A tyrosine at the end of a target helix lay against the nanobody's CDR2, on a surface of nonpolar side chains flanked by arginines. The target was a helix-turn-helix domain-containing protein from Pseudomonas aeruginosa. Every structure and every shift in binding was computed, and none was checked by measurement.

Target sequence: GADPGRPAVARLQALLAERLAEPPDLDEMAEQVGLSKYHLLRAFKKATGLSPRQWSMQLRTRRALGLLRRGLAVGEVAHALGFADQSHLTRYFTSAYGISPGRYQRAVRG

Starting nanobody: QVQLVESGGGLVQVGGSLRLSCVVSGSTISSYVMGWYRQAPGKRREMVADIFSTGITEYAGSVKGRFTISRDNAKKTSYLQMNNVKPEDTGVYYCRLISSESYWGQGTQVTVSS

Folding the sequences together gives this model.
């Protein structure tokens, strides 16, 4: 049968994407979709394979590709997407893509 | 030295498919980004697709859903599968290896005819 948590997960993904730099906490997420924190986390993990926090970090890291191509400095990208600092972005970016944000930017803008 | 050689270009009808290949010599590719770029007459060279060493891919919006980049690290080869081609896909397609330096192939012509 249908997974009753699927529509809730989609709503949370939209909310997380909208508020990427300042995401809602777990209490707010639970209120938004009318689930307990336990059911929300379980449903989100089942649907995406990730926690909401992990999912948001992946999205931030993905969005960094476009911002770097647009020419924003690595520190500006980190700030705009809600990373703690440039080093925080660089760690996630390099783990995801195998290349530093600065090196990637030079390649795609050159 | 590092060399990149593209092949597979040619004439293709609108809506058709074509597969480009890029063979790298003088380097492994497993740790590096491979990309495909294209240049139409009178236009700047633009990114088409990247495939990162981790396997993640990124596409230009104009080709997303129609083109697929892939790699075979053992054969030192990158591929660009072009499906449902359009006239605006016409141009010279360049393979790129991004390491500490960037390396380019010589290009292969793709011409989409109506």
């Amino acid at each position: 049968g249908a997974d009753p948590g699927r529509p809730a997960v989609a709503r949370l993904q939209a909310l997380l994407a909208e508020r990427l730099a300042e995401p809602p906490d777990l209490d707010e997420m639970a209120e938004q979709v009318g689930l307990s924190k336990y059911h929300l986390l379980r449903a989100f993990k089942k649907a995406t394979g990730l926690s909401p926090r992990q999912w948001s970090m992946q999205l931030r890291t993905r969005r960094a590709l476009g911002l770097l191509r647009r020419g924003l400095a690595v520190g500006e990208v980190a700030h705009a997407l809600g990373f703690a600092d440039q080093s925080h972005l660089t760690r996630y970016f390099t783990s995801a893509y195998g290349i530093s944000p600065g090196r990637y930017q030079r390649a795609v803008r050159g | 030295q590092v060399q990149l050689v593209e092949s597979g270009g040619g004439l293709v009808q609108v809506g058709g498919s074509l597969r480009l290949s890029c063979v790298v010599s003088g380097s492994t590719i497993s740790s590096y980004v491979m990309g495909w770029y294209r240049q139409a007459p009178g236009k700047r060279r633009e990114m088409v697709a990247d495939i990162f060493s981790t396997g993640i891919t990124e596409y230009a919006g104009s080709v997303k859903g129609r083109f697929t980049i892939s790699r075979d690290n053992a054969k030192k080869t990158s591929y660009l599968q072009m499906n449902n081609v359009k006239p605006e896909d016409t141009g010279v397609y360049y393979c790129r290896l991004i390491s500490s330096e960037s390396y380019w192939g010589q290009g292969t012509q793709v011409t989409v005819s109506s």

Numbering runs sequentially along each chain, not by an antibody scheme. At the start, binder F52 in CDR2 rested on that tyrosine, target Y97, and on target L65, I99 and Y104, while CDR3 reached target A107. Each mutant was made from the running best and compared with it.

The first mutant carried I56N in CDR2, where the isoleucine had packed against target A96 and Y97. Predicted binding went up. The asparagine stayed against Y97 and hydrogen-bonded to the A96 backbone, although binder E58 and R96 lost some packing. A polar amide probably suited the exposed backbone at this helix end. I56N was carried forward.

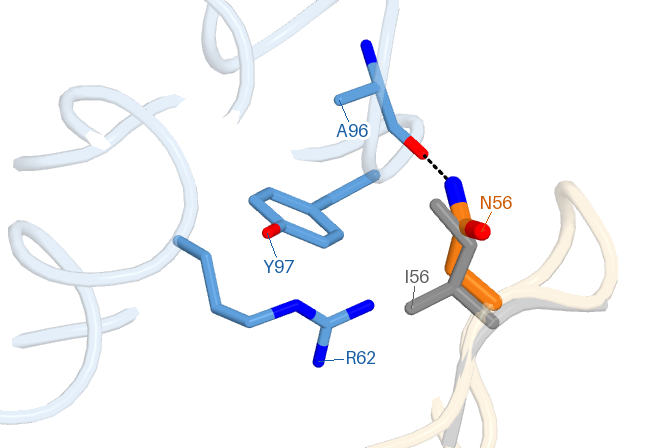
I56N beside target R62, A96 and Y97, with the old side chain in gray, the new one in orange and target residues in blue. The close-ups each come from a single predicted structure, whose polar contacts are dashed; the text counts only contacts that most of the models share.

T57F replaced a CDR2 threonine whose backbone hydrogen-bonded to target R62. The mutant's affinity was estimated to be close to that of the running best. The phenylalanine made no lasting contact, which suggested that the lost bond mattered little. The change was not kept.

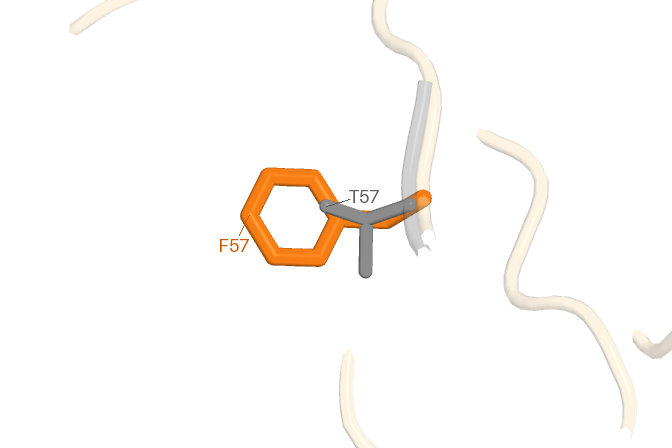
T57F, with no target residue near enough to be drawn.

N56L was paired with I98L in CDR3. The asparagine had bonded to the target's A96 backbone and touched Y97, and the isoleucine had rested on target A107. In this binder, the pair reduced predicted binding. L56 packed on A96 and Y97, and L98 on target I99 and A107. The added packing may not have repaid the lost hydrogen bond, though neither change was tested alone.

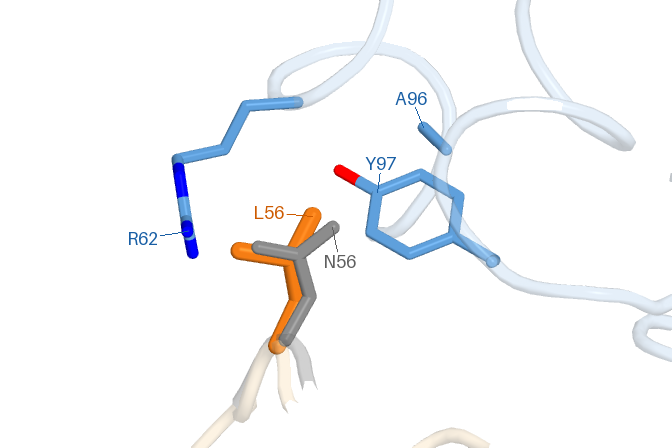
N56L with target R62, A96 and Y97.

E101Y changed a CDR3 glutamate that only grazed target R103. It severely impaired modelled binding. The tyrosine found no steady partner, and the binder shifted on the target. Losing a negative charge near the arginine, or accommodating a ring, may have disturbed the loop.

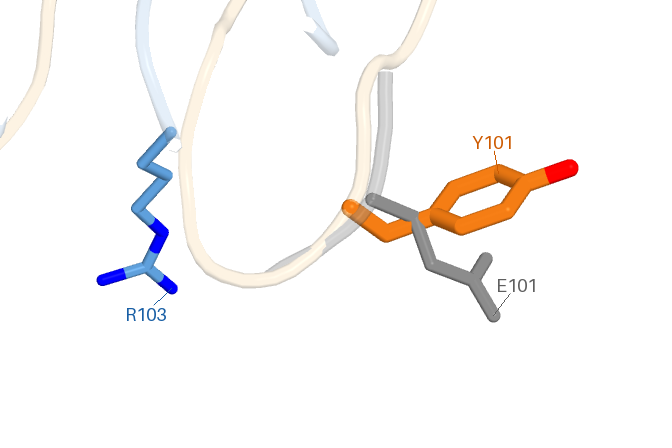
E101Y with target R103.

E58N removed a CDR2 charge that formed salt bridges with target R62 and R69, from a side chain that also lay against target L65. This mutant matched the running best in predicted binding and was set aside. Only the L65 contact remained. The bridges apparently added little, perhaps because exposed charges are already well satisfied by water.

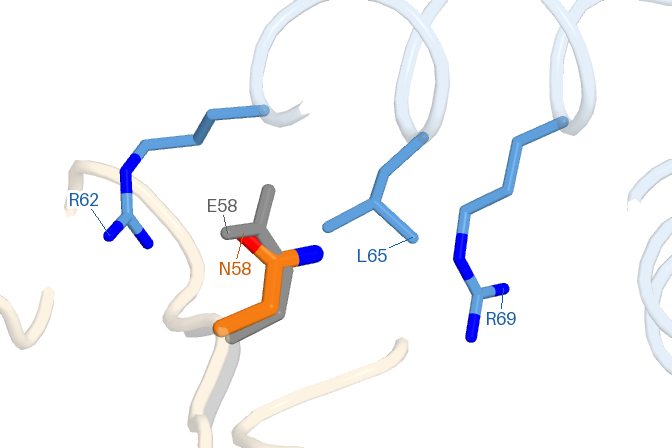
E58N with target R62, L65 and R69.

V33P in CDR1 came with T57V. The valine had packed on target I99, and the threonine's backbone had bonded to target R62. Together the changes sharply decreased predicted affinity. No reliable pose emerged, so there were no new contacts to read. Proline may have distorted the backbone, and position 57 had tolerated phenylalanine, but the two effects were not separated.

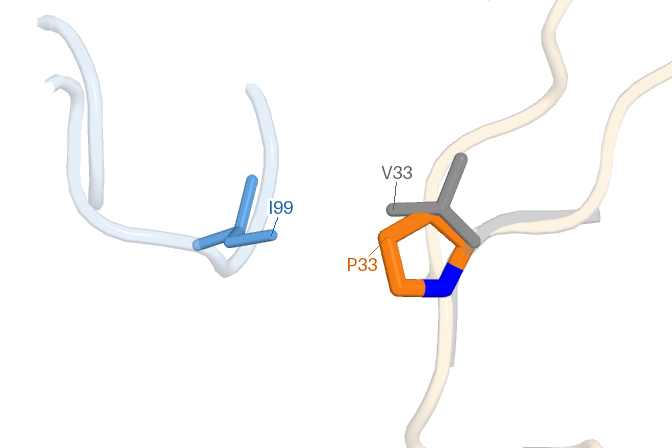
V33P near target I99, with the mutant laid onto the earlier design's pose.

D50E and E58D exchanged acid lengths in CDR2. D50 had hydrogen-bonded to target Y104, while E58 had bridged target R62 and R69 and touched L65. With both changes made, computed binding rose. E50 kept the bond to Y104, packed against it and gained a salt bridge to R69. D58 retained L65 and R69 but lost R62. The longer reach at position 50 was a plausible cause, though it was not isolated. Both changes were carried forward.

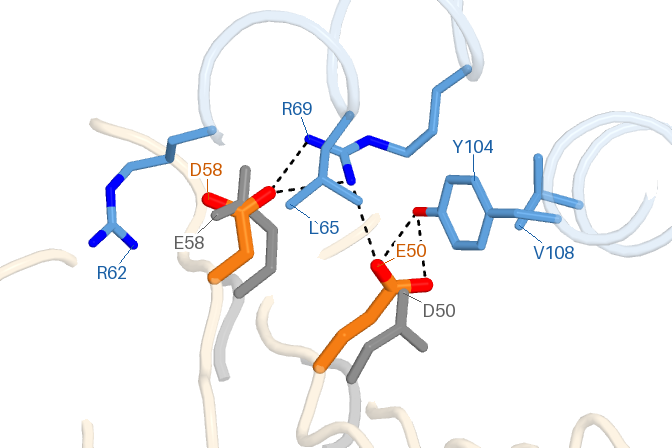
D50E and E58D with target R62, L65, R69, Y104 and V108.

S53H in CDR2 was combined with I98G. The serine had brushed target Y97 and G98, and the isoleucine had packed on target A107. Affinity was estimated to be far below that of the running best, and the complex could not be placed with confidence. Histidine may have crowded the interface, or glycine may have removed packing and loosened CDR3.

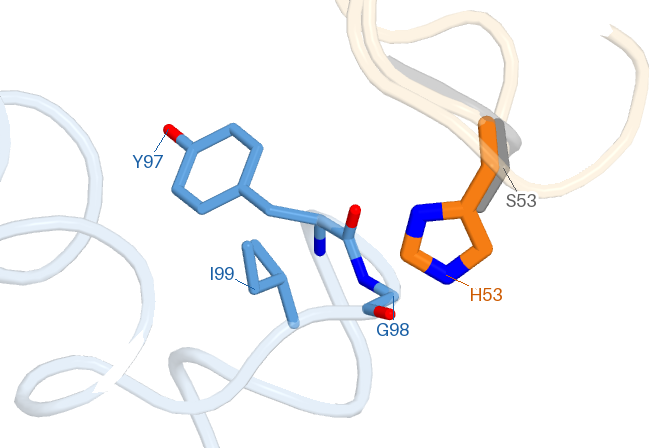
S53H near target Y97, G98 and I99, with the mutant laid onto the earlier design's pose.

S100Q lengthened a CDR3 serine whose backbone hydrogen-bonded to target R103. The change did not appreciably alter predicted binding and was not kept. The glutamine made only glancing contact with R103, so this bond seemed dispensable.

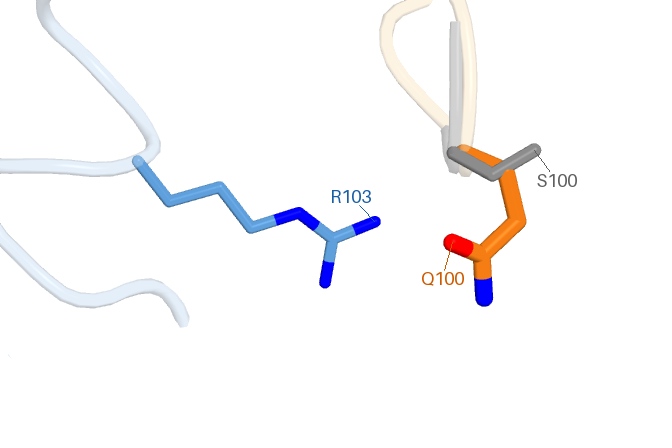
S100Q with target R103.

T54N replaced a CDR2 threonine that bonded to the backbone of target A96 and packed on A96 and Y97. It weakened modelled binding greatly. The asparagine kept the bond and the Y97 contact but no longer packed on A96. In CDR3, binder R96 lost its bond to the target's A107 backbone, binder S102 gained one, and binder I98 reached target V108. The amide probably fitted less snugly than the compact, branched threonine.

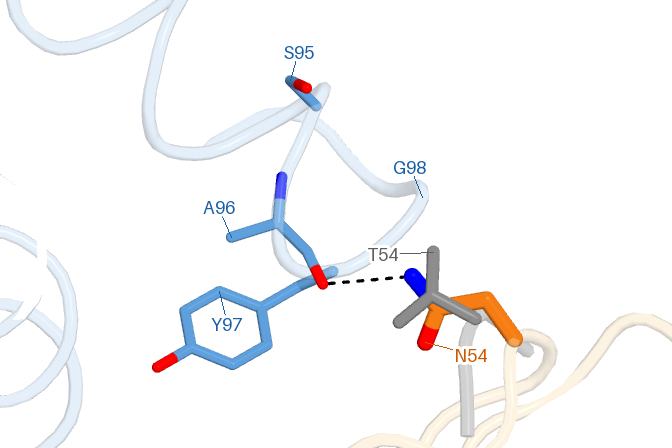
T54N with target S95, A96, Y97 and G98.

S53N enlarged the serine that lightly touched target Y97 and G98. This mutant underperformed the running best in predicted binding. The asparagine's contacts were just as faint, while binder T57 lost its bond to target R62 and binder S102 gained one to the target's A107 backbone. The local contacts did not explain the decline, though a small readjustment around the larger residue might have.

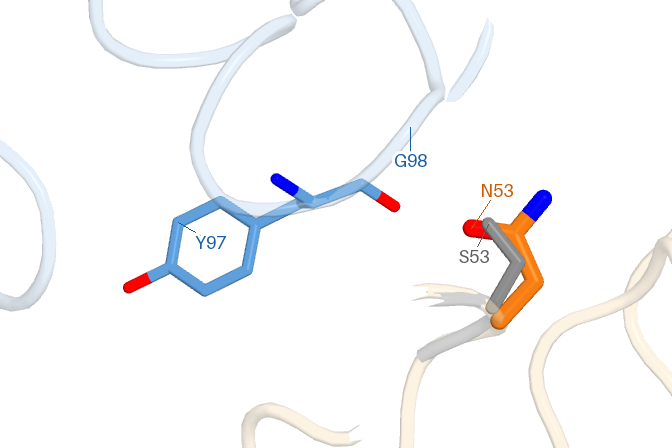
S53N with target Y97 and G98.

T54S took a methyl group from the threonine that bonded to target A96 and packed on A96 and Y97. The change decreased predicted affinity. Serine kept the hydrogen bond but lost the packing. Since asparagine had also kept that bond, threonine's shape appeared to matter as well as its hydroxyl.

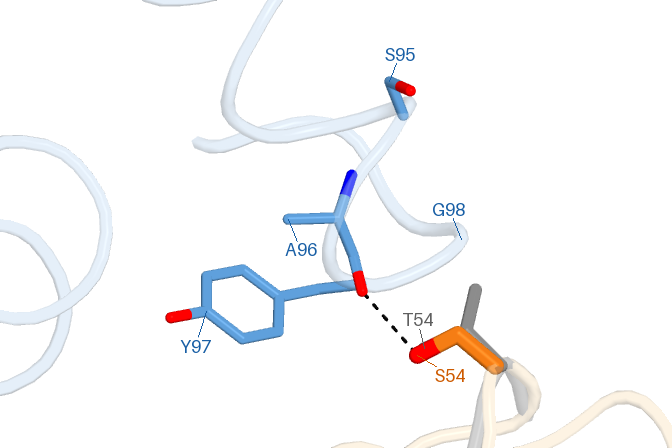
T54S with target S95, A96, Y97 and G98.

S99A removed the hydroxyl from a CDR3 serine whose backbone bonded to target R103. Computed binding stayed about the same, and the change was not kept. The alanine had no persistent contact, and binder T57 lost its bond to target R62. Neither backbone bond seemed to contribute much.

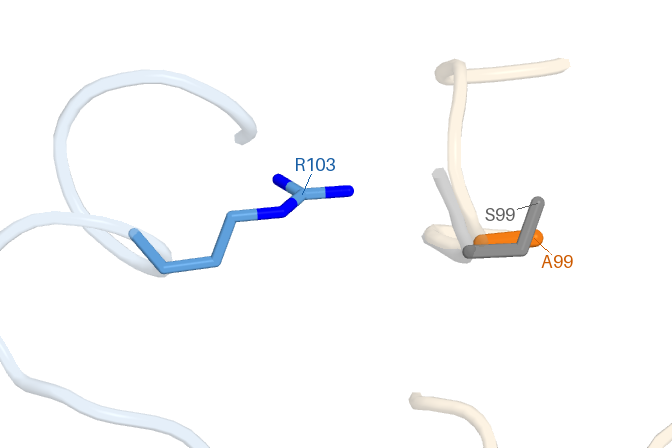
S99A with target R103.

S53Y put a ring in place of the serine that skimmed target Y97 and G98. The mutant's affinity was estimated to be much lower than that of the running best. Yet the tyrosine packed on G98 and bonded to its backbone, and CDR3 gained contacts with target A107 and V108. Binder K64 also came near target R62, a like charge. Bulk here may have forced a less favorable fit, consistent with the asparagine and histidine mutants.

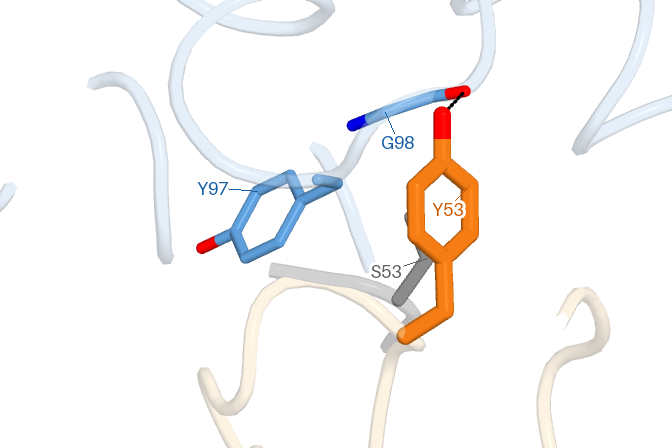
S53Y with target Y97 and G98.

D58E came with S102H in CDR3. The aspartate had touched target L65 and bridged R69, and the serine had scarcely reached target A107. The pair reduced predicted binding. E58 regained the bridge to target R62 and H102 packed on A107, so the contacts offered no explanation, and neither change could be singled out.

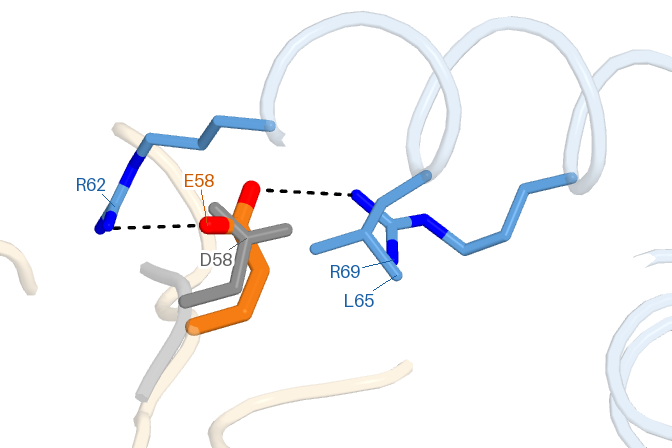
D58E with target R62, L65 and R69.

R96I replaced a CDR3 arginine that hydrogen-bonded to the backbone of target A107 and packed on target V108. It improved modelled binding. The isoleucine itself hardly touched A107, but binder framework residue Y37 now packed on V108 and binder S102 on A107. Removing a long, positive side chain probably let these nonpolar target residues settle closer, and may have eased repulsion from an arginine-rich surface. R96I was kept.

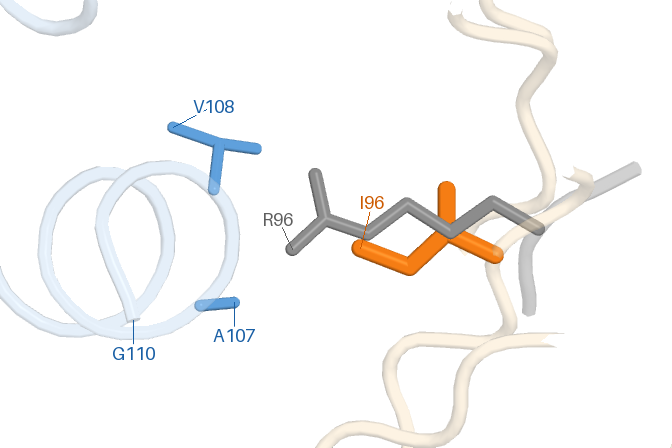
R96I with target A107, V108 and G110.

That mutant was the overall best, combining D50E, I56N, E58D and R96I. It was predicted to bind far better than the starting nanobody, with a confidently modelled interface in which binder D58 bridged both target R62 and R69.

Final nanobody: QVQLVESGGGLVQVGGSLRLSCVVSGSTISSYVMGWYRQAPGKRREMVAEIFSTGNTDYAGSVKGRFTISRDNAKKTSYLQMNNVKPEDTGVYYCILISSESYWGQGTQVTVSS

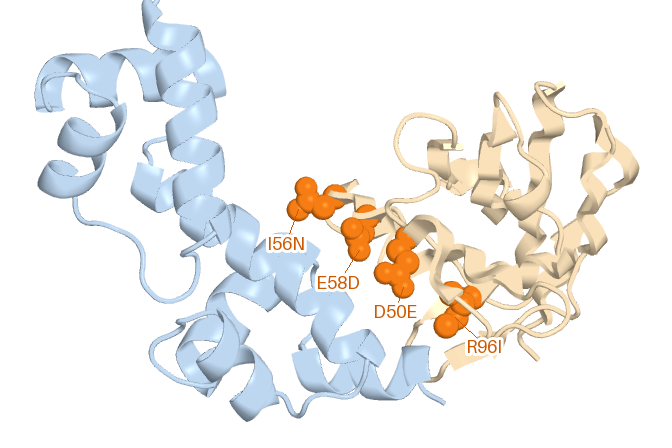
The final complex, with the target in pale blue, the binder in pale orange and side chains that differ from the start as orange spheres.

The predictions favored a binder that covered the target's nonpolar surface and satisfied the backbone at its edge. Aromatic F52 lay on target L65, Y97, I99 and Y104, supported by V33 on I99 and I98 on A107, though none of these binder positions was varied alone. Against target A96 and Y97, the preferred side chains were threonine at 54, for both hydrogen bonding and packing, and asparagine at 56. Glutamate at 50 and aspartate at 58 were favored as a pair facing target R69. Near target A107 and V108, isoleucine at 96 was preferred to arginine.

The predictions argued against enlarging binder S53, replacing T54 with serine or asparagine, putting tyrosine at 101, and combining V33P with T57V. Positions 57, 99 and 100 each tolerated a single change without predicted gain, and extra contacts alone were a poor guide to predicted binding.